Refining a nanobody against a DUF4160 domain-containing protein

The target is a DUF4160 domain-containing protein, and the sequence shown may be only one domain of it. The binder is a nanobody (VHH), with residues numbered straight along its chain rather than by an antibody scheme. All structures and outcomes below were computed, not measured, and real binding may differ.

Target sequence: MPRISEFYGIAVYIYYRDHNPPYFHAIYGDSEAVIDIRSGAILEGSLPRRAGKLVAEWRELHRDELLADWALAESQQPLLPIEPLD

Starting binder sequence: QVQLVESGGGLAKPGGSLRLSCVATGTLSSMNLMGWYRQAPGKDRELVAEILTPRATRYADSVKGRFTISRDDAKNAVYLQMSDLKSEDTAVYYCNIKDFYDTGYRVTITEYWGQGTRVTVSS

Backbone model:
Amino acid sequence: MPRISEFYGIAVYIYYRDHNPPYFHAIYGDSEAVIDIRSGAILEGSLPRRAGKLVAEWRELHRDELLADWALAESQQPLLPIEPLD
Amino acid sequence: QVQLVESGGGLAKPGGSLRLSCVATGTLSSMNLMGWYRQAPGKDRELVAEILTPRATRYADSVKGRFTISRDDAKNAVYLQMSDLKSEDTAVYYCNIKDFYDTGYRVTITEYWGQGTRVTVSS
Repeated sequence: MPRISEFYGIAVYIYYRDHNPPYFHAIYGDSEAVIDIRSGAILEGSLPRRAGKLVAEWRELHRDELLADWALAESQQPLLPIEPLD
Repeated sequence: QVQLVESGGGLAKPGGSLRLSCVATGTLSSMNLMGWYRQAPGKDRELVAEILTPRATRYADSVKGRFTISRDDAKNAVYLQMSDLKSEDTAVYYCNIKDFYDTGYRVTITEYWGQGTRVTVSS
């Protein structure tokens, strides 16, 4: 599963299954969350408070890129890497 | 409908440079991925480079450090600056645009292709 971004020990993936709304996975240590790309809501799992805040900030900056990657994944096309959070 | 007009191909020597241009006519959405693919005789078409934003780009490993993709949204144009050309870069280069349309429920892709511009690198 290719990693589309990584920052502050957080790894981000898009893994398309057959589901809407568009979402992404964020992994930090033993924690994993599935996050709605459009709203930022956690759909499954959890993240520690600081990791969750960093992921939320990153999602806001890259929402359009995440949506494009979701559409590429749905079409079984290679995903674009997304700039890490500074 | 959207049509892609490519230019800038031609003959180059090893170590030389070329700049490909592609201009889209018609209306694109605000979210589109512009890129260049190439196909050498007897080979499959392969991605060369693509750009969503100036900070969201991808390059084939074989061209990293030698080619640079850029876009001009005012002109609906995408460019490929090719430097340090090698014989292996000889191919027909195709402009490609993936136009993303967000319905609010899903994001769909309409894909456009240019006719191709030939690049020949030989001594």

The site combines a helical surface with neighboring loops. Target residues A68, A71 and L72 offer nonpolar surface, D64, E65 and E74 add negative charge, and the loop from Q77 to E83 forms another edge. R38 supplies a positive charge nearby. In the starting model, binder CDR1 residues M31 and L33 and CDR2 residues E50, L52, R55 and R58 met the D64/E65 region, L72 and the loop. CDR3 placed F100, V107 and I109 on the nonpolar helix, while D102 and R106 formed salt bridges with R38 and E74. This was the first parent sequence.

1. F100I, G104V and I109V, all in CDR3, were predicted to diminish binding. F100 had packed against target A68, A71 and L72; I100 kept only the two alanines. V109 likewise kept A71 but lost L72, and V104 remained a marginal neighbor of R38. D102 gained a salt bridge with R63, yet the design still scored below its parent. The smaller side chains probably covered L72 less well. The parent sequence was unchanged.

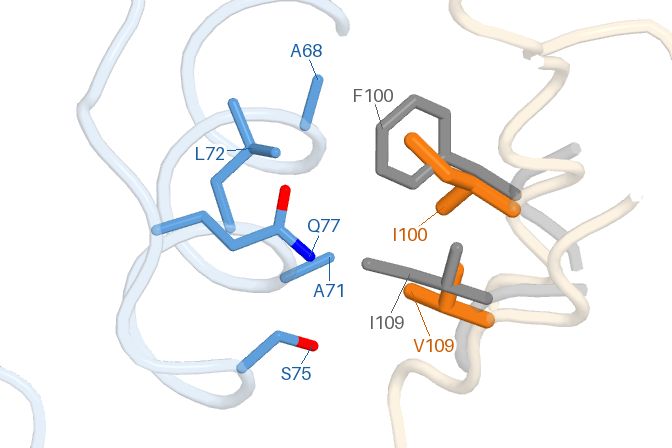
Binder edits F100I and I109V near target A68, A71, L72, S75 and Q77, with old side chains gray, new ones orange and target residues blue. Only one of the repeated predictions is pictured each time, with dashes for its possible hydrogen bonds; only those that persist from model to model count as bonds in the text.

2. R58T in CDR2 and F100S in CDR3 scored far below the parent sequence. R58 had packed on target P78 and L80 and hydrogen-bonded to the backbone of P78, while F100 covered A68, A71 and L72. The model settled on no reliable placement for the variant, so its new contacts cannot be read. Serine is small and polar, a likely poor substitute for phenylalanine on a nonpolar patch, but the two edits were not separated. Neither was kept.

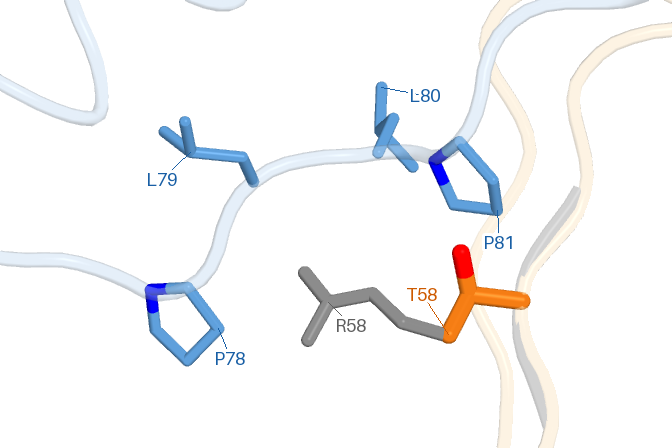
Binder edit R58T, laid onto the earlier pose, near target P78, L79, L80 and P81.

3. D102G and R106K, both in CDR3, were predicted to bind worse together. D102 had paired its negative charge with target R38; G102 had no side chain to do so and only grazed that residue. K106 preserved the salt bridge with E74. V107 also lost its packing on L67, although Y105 gained contact with P21. Losing the R38 charge pair is a plausible cause. The parent sequence stayed in place.

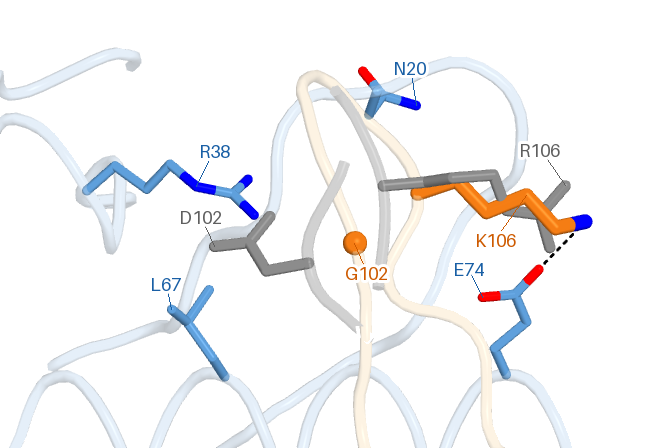
Binder edits D102G and R106K near target N20, R38, L67 and E74.

4. F100I and Y105R in CDR3 left predicted binding about level with the parent sequence. I100 packed only on target A68, where F100 had also covered A71 and L72. R105, like Y105, stayed at the margin near N20 and R38. E50 lost L80, but V107 gained W70, which may have offset some of the lost nonpolar contact. Neither edit was carried forward.

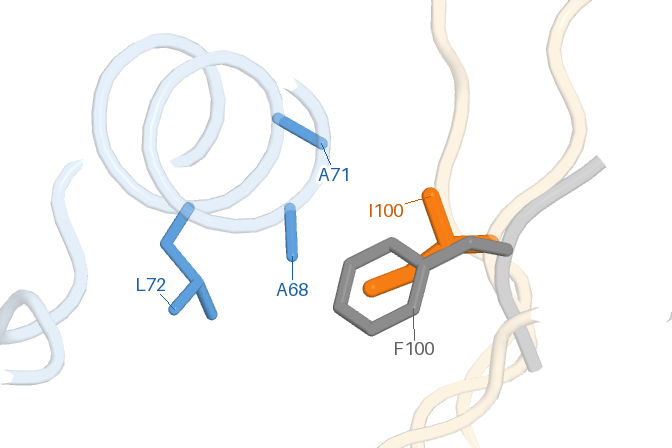
Binder edit F100I near target A68, A71 and L72.

5. D102V, R106D and V107G in CDR3 scored below the parent sequence. V102 lost the salt bridge with target R38, though its backbone hydrogen-bonded there and its side chain packed on L67. D106 replaced a salt bridge with E74 by a contact with H19, and G107 gave up packing on L67 and A71 for a backbone hydrogen bond to E74. Placing D106 near E74 probably introduced repulsion between like charges. The edits were dropped.

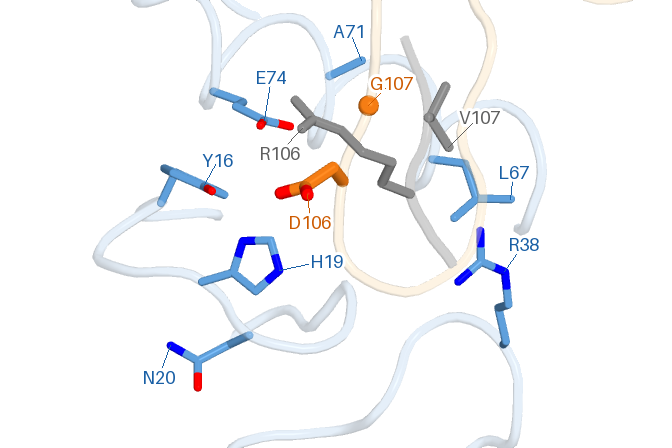
Binder edits R106D and V107G near target Y16, H19, N20, R38, L67, A71 and E74.

6. L52F in CDR2 and I109F in CDR3 were predicted to boost binding. L52 had packed on target E65 and L80; F52 kept both and added D64 and A68. F109 held the earlier contacts with A71 and L72 and reached S75 as well. The larger aromatic side chains probably covered more of the surface, though their separate shares are unknown. Both edits entered the parent sequence.

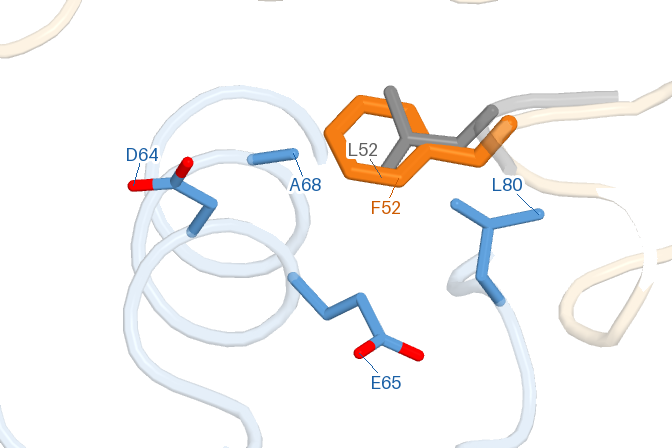
Binder edit L52F near target D64, E65, A68 and L80.

7. F52L in CDR2, with R106S and F109L in CDR3, was predicted to diminish binding. L52 lost target D64 and A68, and L109 only skirted A71, S75 and Q77. S106 exchanged the salt bridge with E74 for a backbone hydrogen bond to R38. Less nonpolar coverage and a lost charge pair could both have contributed. The parent sequence kept F52, R106 and F109.

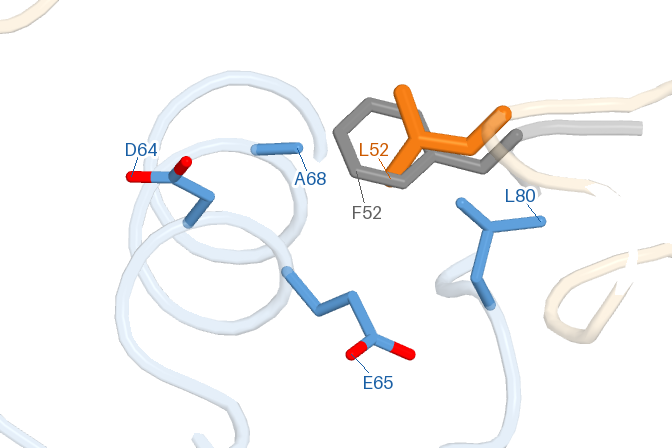
Binder edit F52L near target D64, E65, A68 and L80.

8. F52A and R55K in CDR2, with K98R in CDR3, scored far below the parent sequence. A52 touched only target L80, whereas F52 had also covered D64, E65 and A68. The other two edits conserved charge: K55 kept its packing and salt bridge with E83, and R98 stayed on L72 while gaining a hydrogen bond to Q77. The small alanine is therefore the likelier weakness, although no variant isolated it. All three edits were discarded.

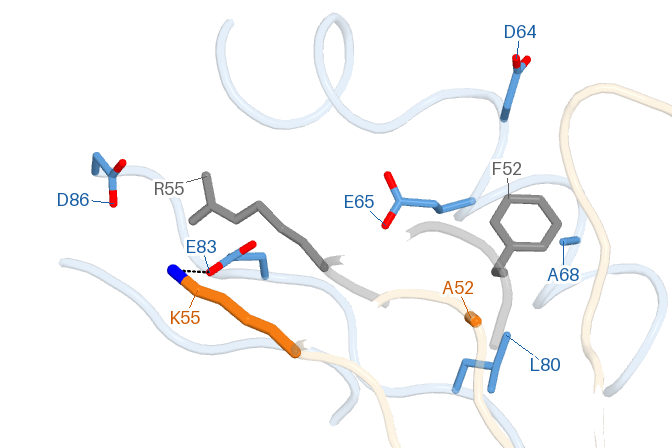
Binder edits F52A and R55K near target D64, E65, A68, L80, E83 and D86.

9. F52I in CDR2, with F100M and R106Y in CDR3, was predicted to bind far worse. I52 retained target E65, A68 and L80 but lost D64; M100 retained the alanines but lost L72. Y106 merely approached R38 in place of the salt bridge with E74. L33 and E50 also left L80, and R55 lost its salt bridge with E83. Uncharged tyrosine could not replace arginine's charge pairing, one likely factor among several. The parent sequence did not change.

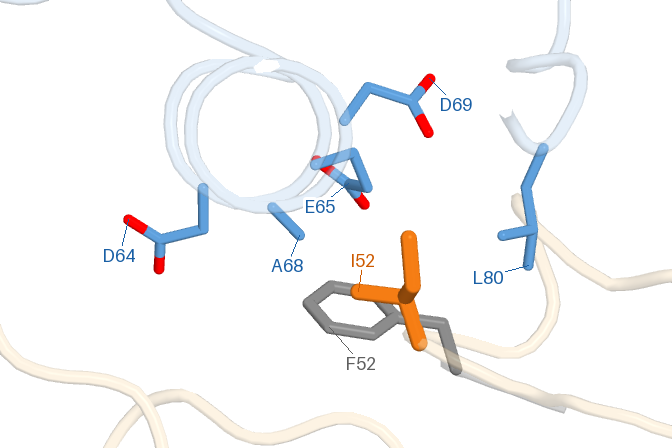
Binder edit F52I near target D64, E65, A68, D69 and L80.

10. L33E in CDR1, T57S in CDR2 and F100V in CDR3 together scored far below the parent sequence. L33 had packed on target L80 and F100 on A68, A71 and L72, while T57 had no steady contact. No trustworthy arrangement emerged for the variant, so the replacements' contacts are unknown. A charged glutamate facing a nonpolar leucine is a plausible problem, but the edits cannot be judged singly. None was retained.

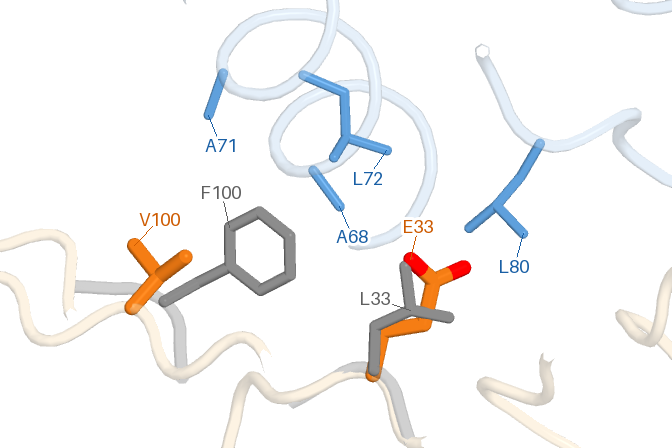
Binder edits L33E and F100V, laid onto the earlier pose, near target A68, A71, L72 and L80.

11. F52L in CDR2 and Y101R in CDR3 were predicted to bind worse than the parent sequence. L52 kept target E65 and L80 but lost D64 and A68, and M31 lost L67. Position 101 had no steady target contact before or after its edit. The smaller, nonaromatic leucine thus offers the more visible explanation, though Y101R could have had effects the contacts do not show. F52 and Y101 remained.

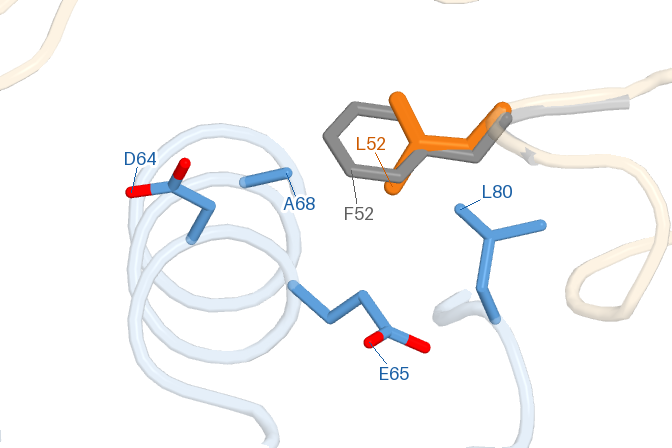
Binder edit F52L near target D64, E65, A68 and L80.

12. F52R in CDR2, with Y105F and F109A in CDR3, was predicted to diminish binding greatly. R52 still packed on target E65 and L80, and it gained a salt bridge with D69 and a hydrogen bond to the backbone of P81, but it lost D64 and A68. A109 had no steady contact, whereas F109 had covered A71, L72 and S75. F105 stayed marginal near R38. The new polar contacts probably did not repay the lost nonpolar coverage. The parent sequence was kept.

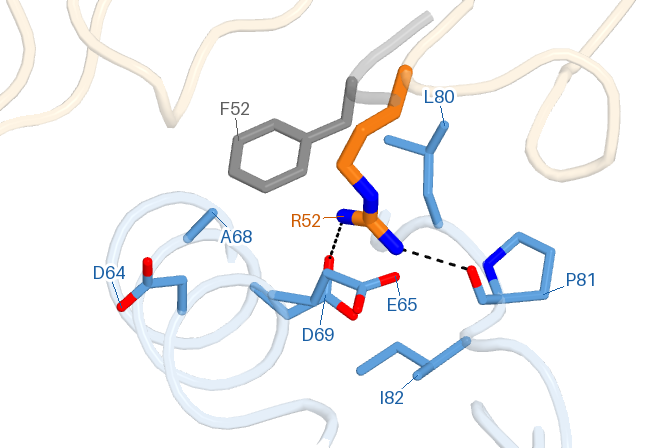
Binder edit F52R near target D64, E65, A68, D69, L80, P81 and I82.

13. G104E and R106K in CDR3 left predicted binding about equal to that of the parent sequence. E104 kept the backbone hydrogen bond to target R38 already made by G104. K106 lost the salt bridge with E74 and lay only at the margin near N20 and R38, while T103 gained a backbone hydrogen bond to R38. That gain may have helped balance the lost charge pair. Neither edit was adopted.

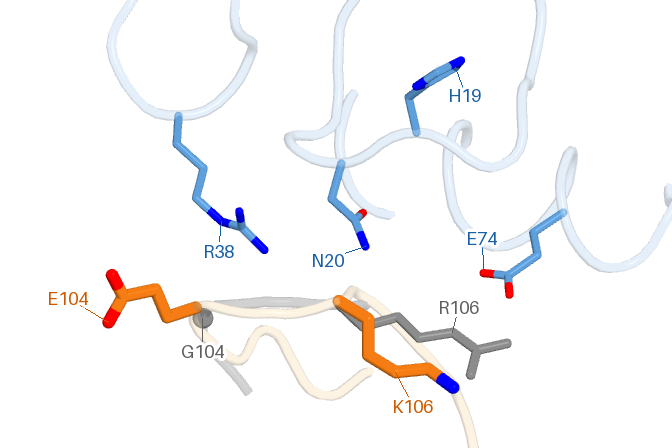
Binder edits G104E and R106K near target H19, N20, R38 and E74.

14. T57I and R58G in CDR2, with Y105G in CDR3, were predicted to bind better as a set. R58 had packed on target P78 and P81 and hydrogen-bonded to the backbone of P78 and L79; G58 only brushed P81, as did I57. G105 remained peripheral near P22 and R38. Elsewhere, framework residue L47 gained P78, and T53 packed on and hydrogen-bonded to E65, while M31 lost L67. These gains may have outweighed R58's lost contacts, but no single edit can take the credit. All three joined the parent sequence.

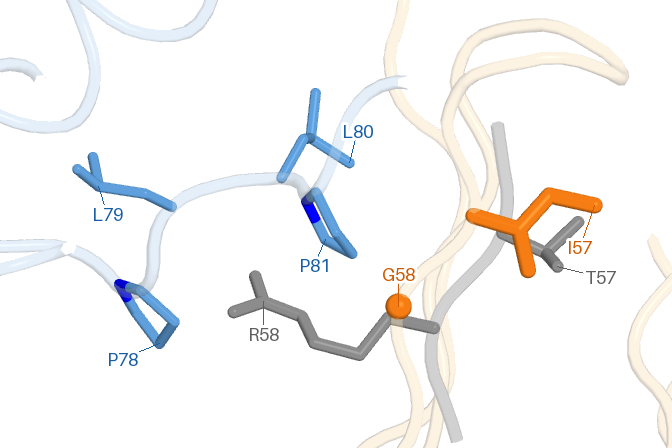
Binder edits T57I and R58G near target P78, L79, L80 and P81.

15. R55Y and G58K in CDR2, with R106S in CDR3, scored about level with the parent sequence. Y55 preserved R55's packing on target H62 and E83 and its backbone hydrogen bond with E83. K58 packed on P78 and P81, and A56 gained L80. S106 lost the salt bridge with E74, a cost that the added packing may have balanced. The parent sequence stood unaltered.

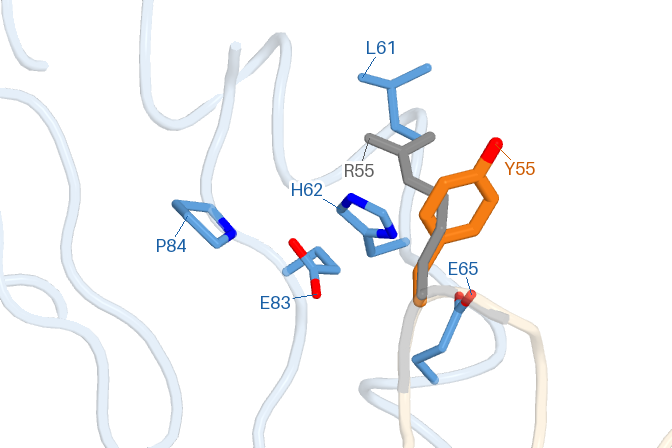
Binder edit R55Y near target L61, H62, E65, E83 and P84.

16. R55I, A56G and I57P, all in CDR2, were predicted to bind far worse. The binder also adopted a different pose. R55 had met target H62 and E83, and A56 had packed on E65; I55 instead packed on P22, L67, W70 and A71, while G56 and P57 made backbone hydrogen bonds to R38. Nonpolar isoleucine may have favored that greasier surface, but the contacts do not settle why the pose scored so poorly. The edits were rejected.

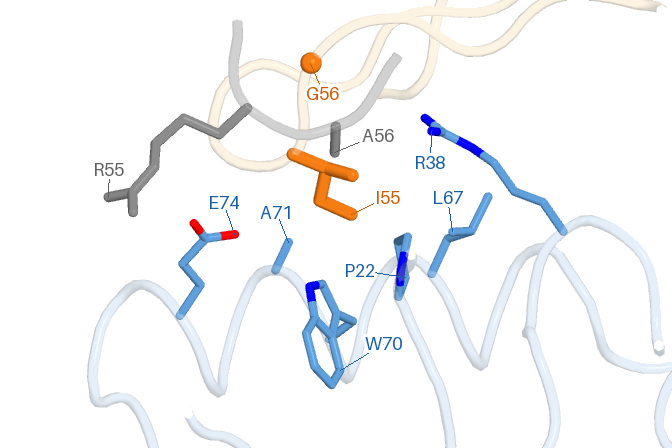
Binder edits R55I and A56G near target P22, R38, L67, W70, A71 and E74, with the old binder laid onto the new pose.

17. R55L and A56W in CDR2, with R106Y in CDR3, scored far below the parent sequence. L55 only grazed target E83 and lost H62; W56 exchanged E65 for I82; Y106 lost the salt bridge with E74. Contacts also disappeared from L33 to L72, L47 to P78 and F52 to D64. Tryptophan is much larger than alanine and may have disturbed this close-packed region, though the edits remain entangled. None was accepted.

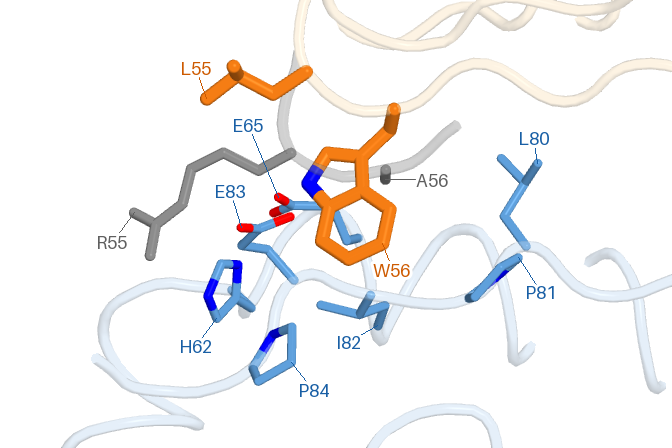
Binder edits R55L and A56W near target H62, E65, L80, P81, I82, E83 and P84.

The best design overall was therefore the one from paragraph 14, carrying L52F, T57I, R58G, Y105G and I109F relative to the start. It was predicted to bind far better than the starting design.

Final binder sequence: QVQLVESGGGLAKPGGSLRLSCVATGTLSSMNLMGWYRQAPGKDRELVAEIFTPRAIGYADSVKGRFTISRDDAKNAVYLQMSDLKSEDTAVYYCNIKDFYDTGGRVTFTEYWGQGTRVTVSS

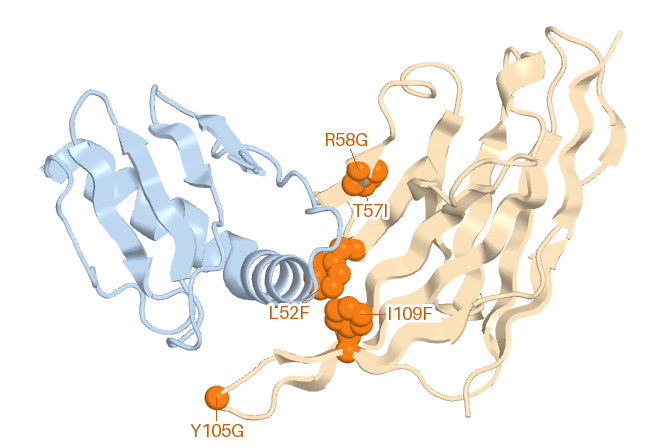
The whole final complex, with the target pale blue, the binder pale orange and the side chains that differ from the start shown as orange spheres.

For this target, the predictions favor broad nonpolar coverage bordered by selected polar contacts. At binder position 52, phenylalanine suits the surface formed by D64, E65, A68 and L80; every replacement tried there accompanied a lower score, though always alongside other edits. Phenylalanine at 109 also looks favorable over A71 and S75, and alanine there is best avoided. At 100, a large nonpolar side chain fits A68, A71 and L72, although isoleucine was tolerated in one combination. L33 should probably stay nonpolar.

D102 is worth keeping opposite R38, since both designs that lost its charge scored worse. R106 can pair with E74, but lysine and serine were each tolerated in some combinations, so that link seems helpful rather than essential; an acid there risks repulsion. At 55, arginine or tyrosine can serve H62 and E83, while isoleucine and leucine appeared only in much poorer designs. A small alanine at 56 seems safer than glycine or tryptophan. Position 58 does not demand arginine: glycine belongs to the best design, and lysine was tolerated. Because most edits were tested together, these remain predicted preferences, not proven rules.